# Editing a minibinder against a Heteroderinae BTB domain-containing protein

The target is a BTB domain-containing protein from Heteroderinae.

Target sequence: MSNSSSSNSRRKRLLNTGNGADVHFLVGEGDEKELLPAHKALLGTASDVFEAMFRFDAQNAPAAAAAAGTVPSEVIEPVEVPDVEVGAFKAILAFIYADDLRALNGDNAIAVLYAAKKYDVAGLVKFLCELFHREAEQCFCRI

Starting binder: SPEDLEELADEILDEALQSPKFWRDLEKAVRQIGDSEAIREFKEKYYERREAGELEDPEARRAAREEFREILRRQ

A model of the two together, with the target as the first chain:
Amino acid sequence: MSNSSSSNSRRKRLLNTGNGADVHFLVGEGDEKELLPAHKALLGTASDVFEAMFRFDAQNAPAAAAAAGTVPSEVIEPVEVPDVEVGAFKAILAFIYADDLRALNGDNAIAVLYAAKKYDVAGLVKFLCELFHREAEQCFCRI
Amino acid sequence: SPEDLEELADEILDEALQSPKFWRDLEKAVRQIGDSEAIREFKEKYYERREAGELEDPEARRAAREEFREILRRQ
């Protein structure tokens, strides 16, 4: 039983506390910019885009730290995501960690769809496209 | 369940059709791929129906959602 309600609650708490976070995202622009902790293994499993990003970073991290004369943990730069609204990024994280759709609402639906498409979060893209196209077999989301 | 997800999607769409932010985001997105006039006309009609209290009826909301989806399908 890999996907119980109890397991989702534990993964959601991991997101909320940031315990064991090994990546940080600097999301948004201006006064709404936020730094969000996350976990590469969970993101990479759910998203080929995140997986590819972290594979590239892992290949370069030792050389970058060595060139700077430091350990890798001391040369940690956040991943900048200025084109995604903070609320939308939090919504895709909640979905990835816990299949949680409660962050979605009428105000953020299109912003979350953008973020889900950007990071290829397929289940969330499918759900959000169904807001606009009820027939699942013929659902093409151009937005 | 699939039925629960459909209900959630309907609830979110009902919220979206009443949201100024949703309309700004949608109009920006569809400017690149379709005819925004049909969307604008639907928005104006939707707000008039809401002002008239017609959209407190769940069946009226269902009909409005189906009409909106059809407009987008034609884009």

All structures and outcomes here are computed predictions, not laboratory measurements.

## Trial 1

The starting binder is the first template, the design to beat. In its first helix, I12 nestles against target L104, N105, F127 and L131, and E15 hydrogen-bonds to target G106's backbone. What do I12W and E15Q do?

Prediction: The pair is computed to be unfavorable. Both positions keep their partners, but binder L5 and L8 leave target F127. The bulky tryptophan may push the helix away.

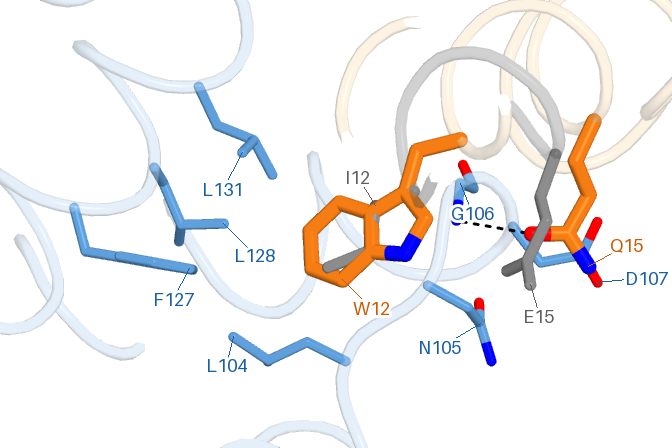
I12W and E15Q near target L104, G106 and F127, with old side chains gray, new ones orange and target residues blue. These views use one predicted model apiece and draw its polar contacts as dashes; the text goes by what most predictions agree on, which may be fewer bonds.

## Trial 2

Binder W23 has no steady target contact, while D25 rests on target I110 near the like-charged E85. How do I12L, E15Q, W23F and D25N fare?

Prediction: They are expected to reduce affinity. N25 removes the charge conflict, but L12 misses target L131, and binder K21 loses its hydrogen bond to target D107. Isoleucine's branching may fit this hydrophobic patch better.

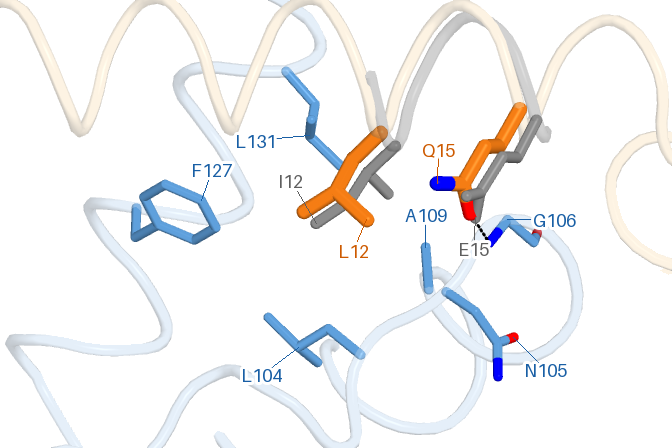
I12L and E15Q beside target L104, G106 and L131.

## Trial 3

Binder S19, in a loop, hydrogen-bonds to target D107, and I33 makes no steady contact. With E15's backbone bond and D25's contact also in play, what follows from E15L, S19N, D25V and I33K?

Prediction: The set is computed to be strongly unfavorable, with no reliable placement of the binder. Leucine cannot supply E15's side-chain hydrogen bond, which may contribute.

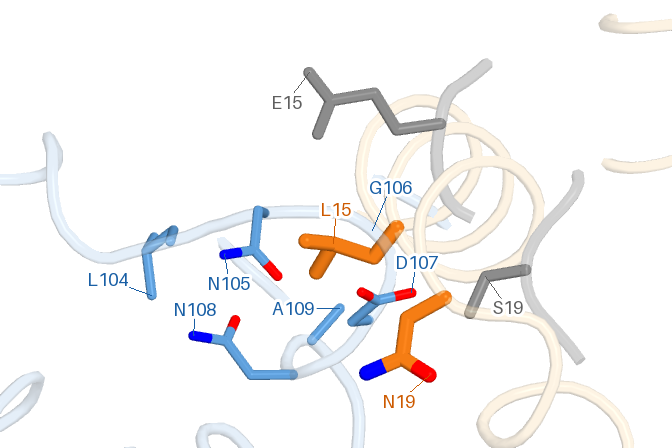
S19N and E15L overlaid on the template's pose, near target G106 and D107.

## Trial 4

Binder L5 leans on target F127. What happens when L5R accompanies E15Q?

Prediction: Expected affinity is essentially unchanged, and the template stays. R5 touches target F127 and L101 and forms a salt bridge with target D99, while Q15 keeps the backbone bond. Glutamine appears tolerable here, which points toward I12W as the likelier problem in trial 1.

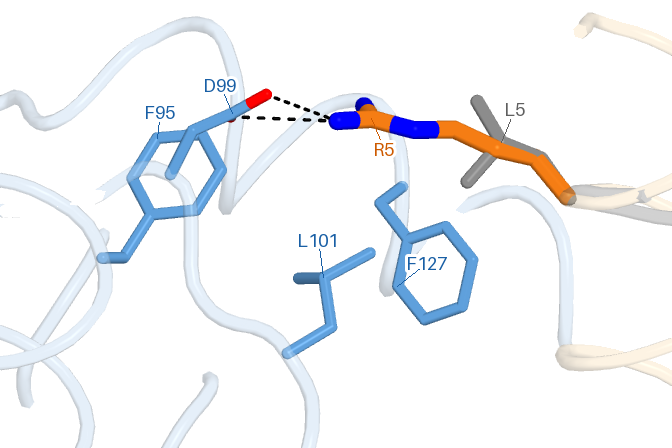
L5R among target D99, L101 and F127.

## Trial 5

Binder F22 lies against target I110 and F132, L72 also meets F132, E6 grazes target R134, and S19 bonds to target D107. What is the effect of E6D, S19G, F22A and L72A?

Prediction: A steep reduction in affinity is expected, and the docking becomes uncertain. The alanines probably strip hydrophobic cover from F132, while glycine removes the loop's hydroxyl group.

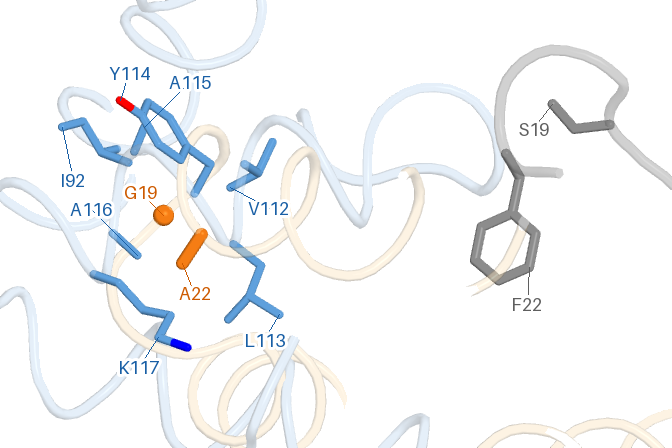
F22A and S19G superimposed on the template's pose, with target L113, Y114 and K117.

## Trial 6

Binder A29 and R73 only brush target I143 and H133, respectively. With E6 at the edge of target R134 and L72 on target F132, how do E6Q, A29M, L72F and R73L compare?

Prediction: Together they are computed to be neutral, so none is kept. Q6 settles against R134, M29 reaches target I110 and I143, and F72 stays on F132. The added packing brings no evident gain, for reasons the contacts leave open.

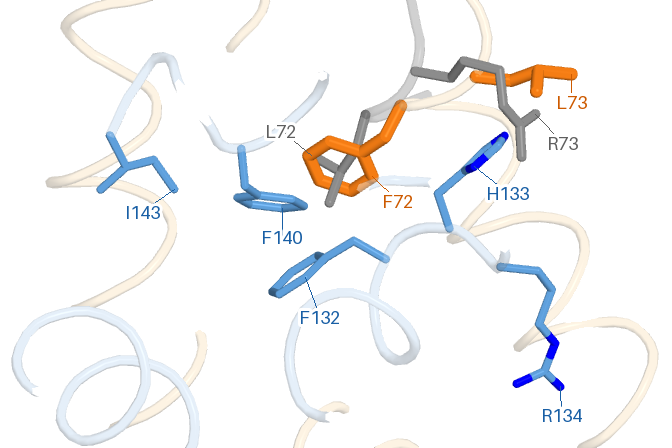
L72F and R73L near target F132 and H133.

## Trial 7

Binder F22 and D25 both touch target I110, and F22 also meets target F132. What do F22H and D25V bring?

Prediction: This pair is computed to be highly unfavorable, leaving no trustworthy binding arrangement. Histidine is probably too polar for this patch, though valine, a poor helix former, could share the blame.

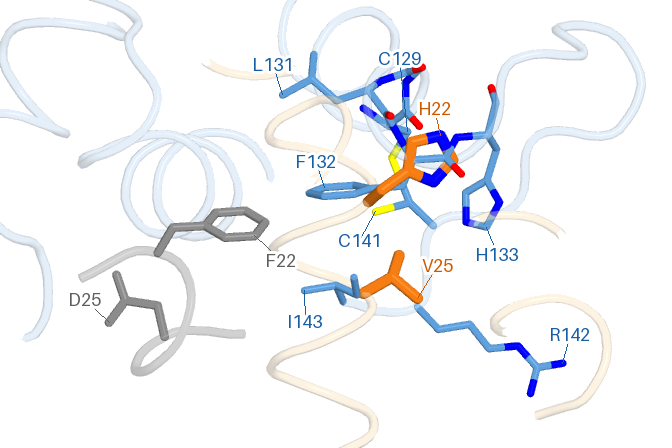
F22H and D25V placed on the template's pose, with target L131, F132 and I143.

## Trial 8

The small binder residue A9 touches target F127 and L131, and D25 still sits near target E85. How does the design respond to A9Q and D25E?

Prediction: The edits are expected to enhance affinity, and both enter the template. Q9 retains the packing and adds hydrogen bonds to target E130, R134 and the F127 backbone. Binder L13 and A29 gain contact with target L131 and I143, respectively, although binder F68 leaves target F132. E25 keeps the charge conflict, so the likelier contributor is glutamine, whose amide both donates and accepts hydrogen bonds.

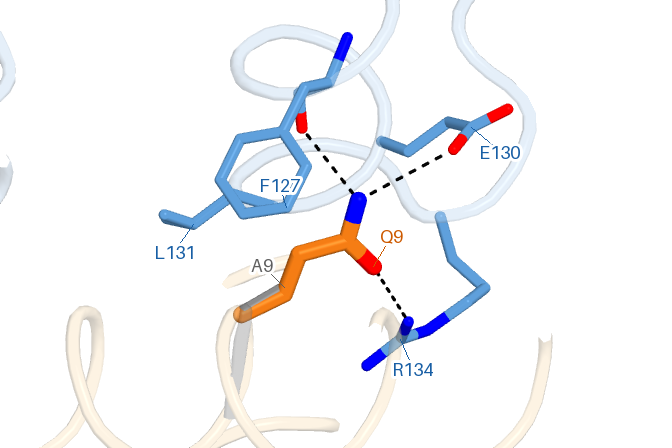
A9Q among target F127, E130, L131 and R134.

## Trial 9

Binder A16 sits against target G106, and A29 now meets target I143. Where do A16G and A29E lead?

Prediction: Computed affinity stays about level, and the template stands. Both new residues make only glancing contact, and binder Q9 and D10 lose their polar links to target R134. New contacts from the binder's fourth helix to target F132, H133 and R134 may compensate.

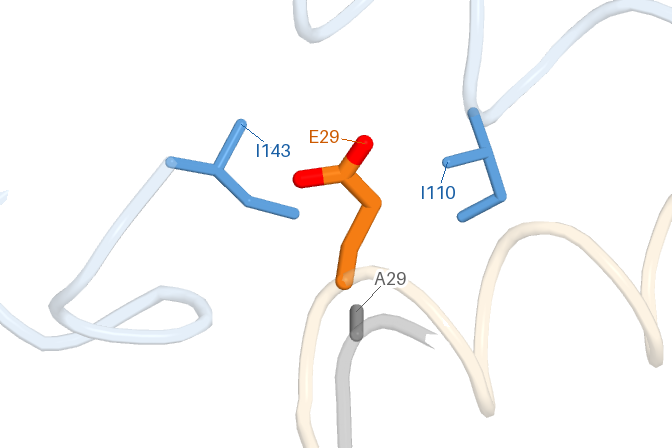
A29E near target I110 and I143.

## Trial 10

Binder R69 hydrogen-bonds to target L131's backbone and lies along target F132 and R134, despite sharing R134's charge. Binder Q9, A16 and L72 meet target E130, G106 and F132, respectively. What comes of Q9R, A16R, R69Q and L72S?

Prediction: Affinity is expected to fall sharply, and no dependable complex emerges. Arginine may crowd the close approach to G106, and serine offers F132 little hydrophobic surface, but neither effect is isolated.

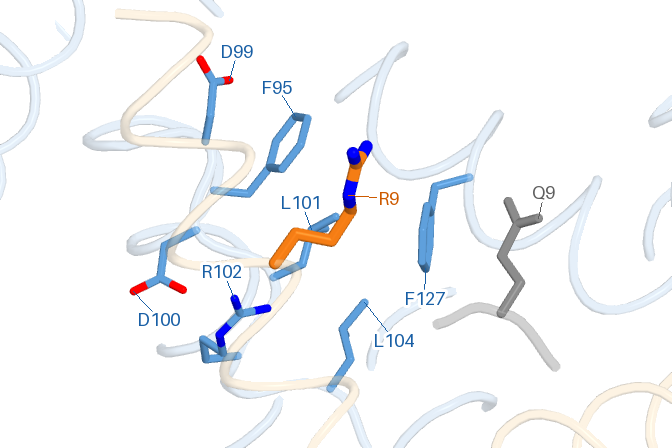
Q9R overlaid on the template's pose, with target L101, L104 and F127.

## Trial 11

Binder L13 touches target L131, A29 meets target I143, L72 covers target F132, and E6 skims target R134. How do E6D, L13T, A29F and L72Q perform?

Prediction: The combination is computed to be very unfavorable, with the binder's position unresolved. Swapping leucines for polar residues plausibly weakens the packing around L131 and F132.

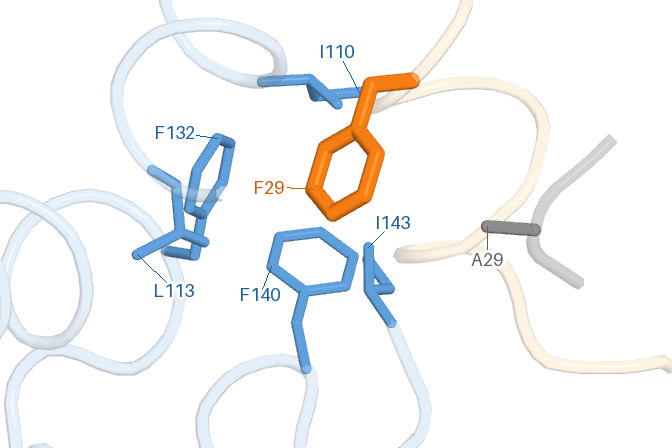
A29F set onto the template's pose, near target I110, F132 and I143.

## Trial 12

Binder L26 only grazes target I110, E15 bonds to target G106, and R69 and L72 share target F132. What results from E15N, L26M, R69Y and L72V?

Prediction: Reduced affinity is expected. N15 keeps its bond, M26 reaches target F132 and I143, and V72 still touches F132. Y69 hydrogen-bonds to target R134 but not to target L131's backbone, and binder Q9 loses its bond to R134. Those losses may outweigh the extra packing.

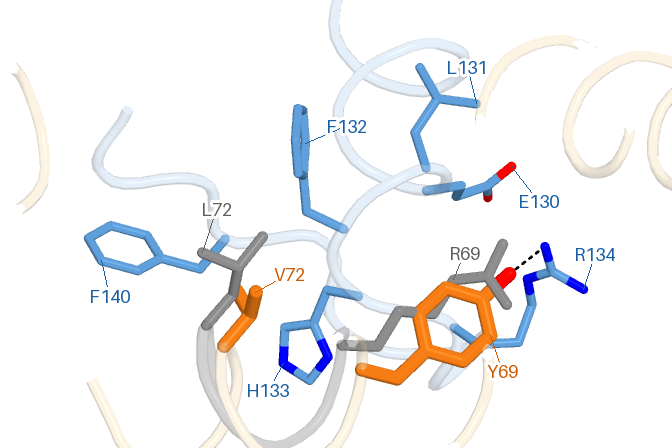
R69Y and L72V beside target L131, F132 and R134.

## Trial 13

Binder L5 rests on target F127, E25 lies on target I110 near E85, A29 touches target I143, and R31 has no steady partner. What do L5R, E25L, A29E and R31A do?

Prediction: The set is computed to be favorable and becomes the template. R5 keeps F127 and forms a salt bridge with target E130. L25 covers I110 without repelling E85, E29 just brushes target R142, and A31 remains unengaged. Binder K21 loses its bond to target D107. Better charge matching is a plausible reason, though L5R brought no gain in trial 4, where it paired with target D99.

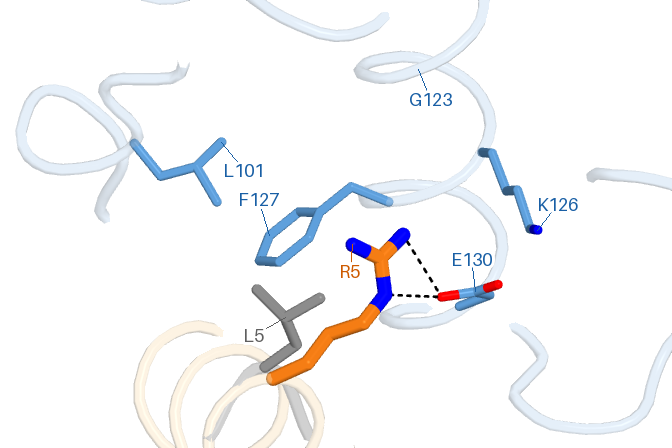
L5R near target F127 and E130.

## Trial 14

Binder K21 forms a salt bridge with target E85, L25 covers target I110, R69 bonds to target L131's backbone, and V30 has no steady contact. How do K21H, L25F, V30I and R69I fare?

Prediction: They are expected to reduce affinity greatly. H21 trades the salt bridge for hydrogen bonds to target E85 and D107, and F25 stays on I110. I69 keeps only target F132, while binder L13 leaves L131 and binder R73 loses its bond to target H133's backbone. Losing these polar anchors probably loosens the interface.

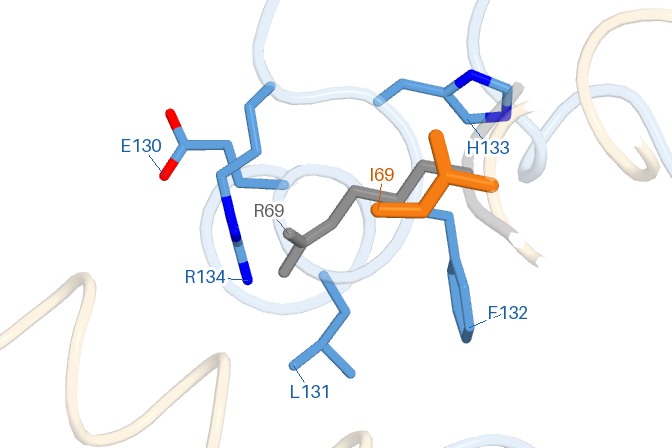
R69I beside target L131, F132 and R134.

## Trial 15

Binder A16 adjoins target G106, while R69, L72 and R73 line the target stretch from L131 to R134. What follows from A16K, R69G, L72Y and R73K?

Prediction: The result is computed to be severely unfavorable, and no convincing binding mode is found. Glycine removes R69's bonding side chain and may destabilize the helix, while lysine may be too large beside G106.

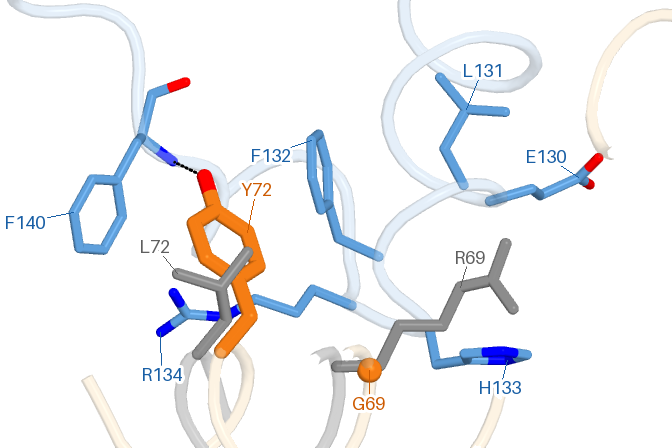
L72Y and R69G near target L131, F132 and R134.

## Trial 16

Binder R5 and Q9 both engage target E130, L25 covers target I110, and R69 sits near the like-charged target R134. What is the effect of R5E, Q9K, L25D and R69Q?

Prediction: These edits are expected to reduce affinity. K9 takes over the salt bridge to E130 but lacks Q9's hydrogen bonds, and D25 restores the conflict with target E85. Q69 keeps the bond to target L131's backbone without repelling R134, so the cost more likely lies with the other edits.

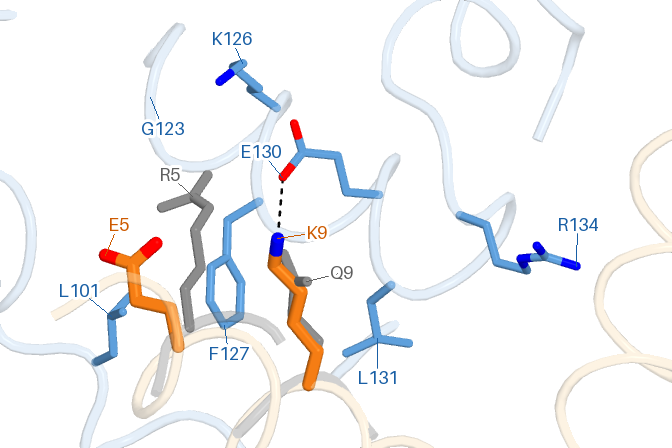
Q9K and R5E near target F127, E130 and R134.

## Trial 17

Binder Q9 and R69 hydrogen-bond around target L131, I12 rests against it, and L25 meets target I110. How do Q9F, I12L, L25V and R69F compare with the template?

Prediction: They are computed to be markedly unfavorable, and the binder cannot be placed with confidence. Phenylalanine cannot reproduce the side-chain hydrogen bonds at either position, a likely part of the cost.

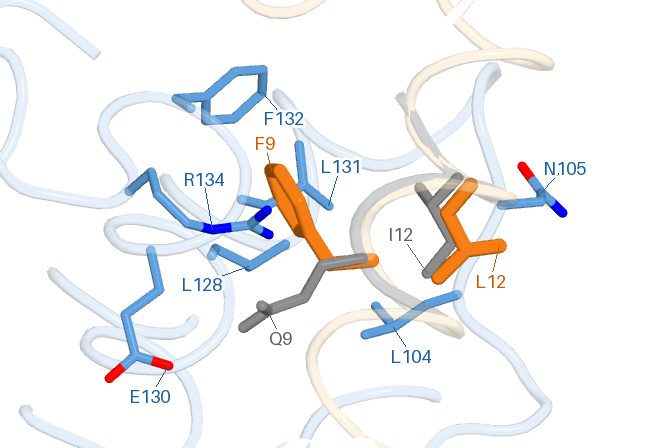
Q9F and I12L superimposed on the template's pose, with target L104, L131 and R134.

## What this target wants

The best design comes from trial 13. It differs from the start by L5R, A9Q, D25L, A29E and R31A, and it has higher predicted affinity and a confidently modelled interface.

Final binder: SPEDREELQDEILDEALQSPKFWRLLEKEVAQIGDSEAIREFKEKYYERREAGELEDPEARRAAREEFREILRRQ

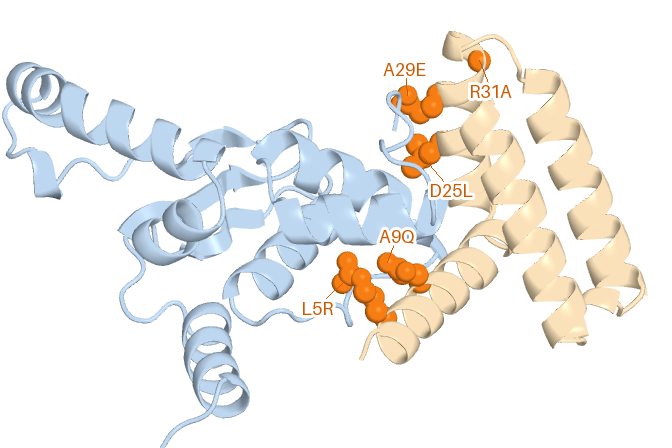
The final complex, with the target pale blue, the binder pale orange and side chains that differ from the start as orange spheres.

The predictions favor a hydrophobic center. Binder L8, I12 and L13 cover the target patch formed by L101, L104, F127 and L131, while binder F22, L25 and L72 cover target I110 and F132.

Around it, they favor well-matched polar side chains. Binder Q9 bonds to target F127, E130 and R134, and binder R5, D10 and K21 pair with target E130, R134 and E85, respectively. Binder S19 bonds to target D107, while binder E15 and R69 reach the target backbone, a role glutamine can also fill.

The predictions argue against tryptophan or leucine at binder position 12, long basic residues at 16, small or polar residues at 22 and 72, an acid at 25, and loss of the backbone bond at 69. Because every trial combines edits, each single-position preference remains an inference.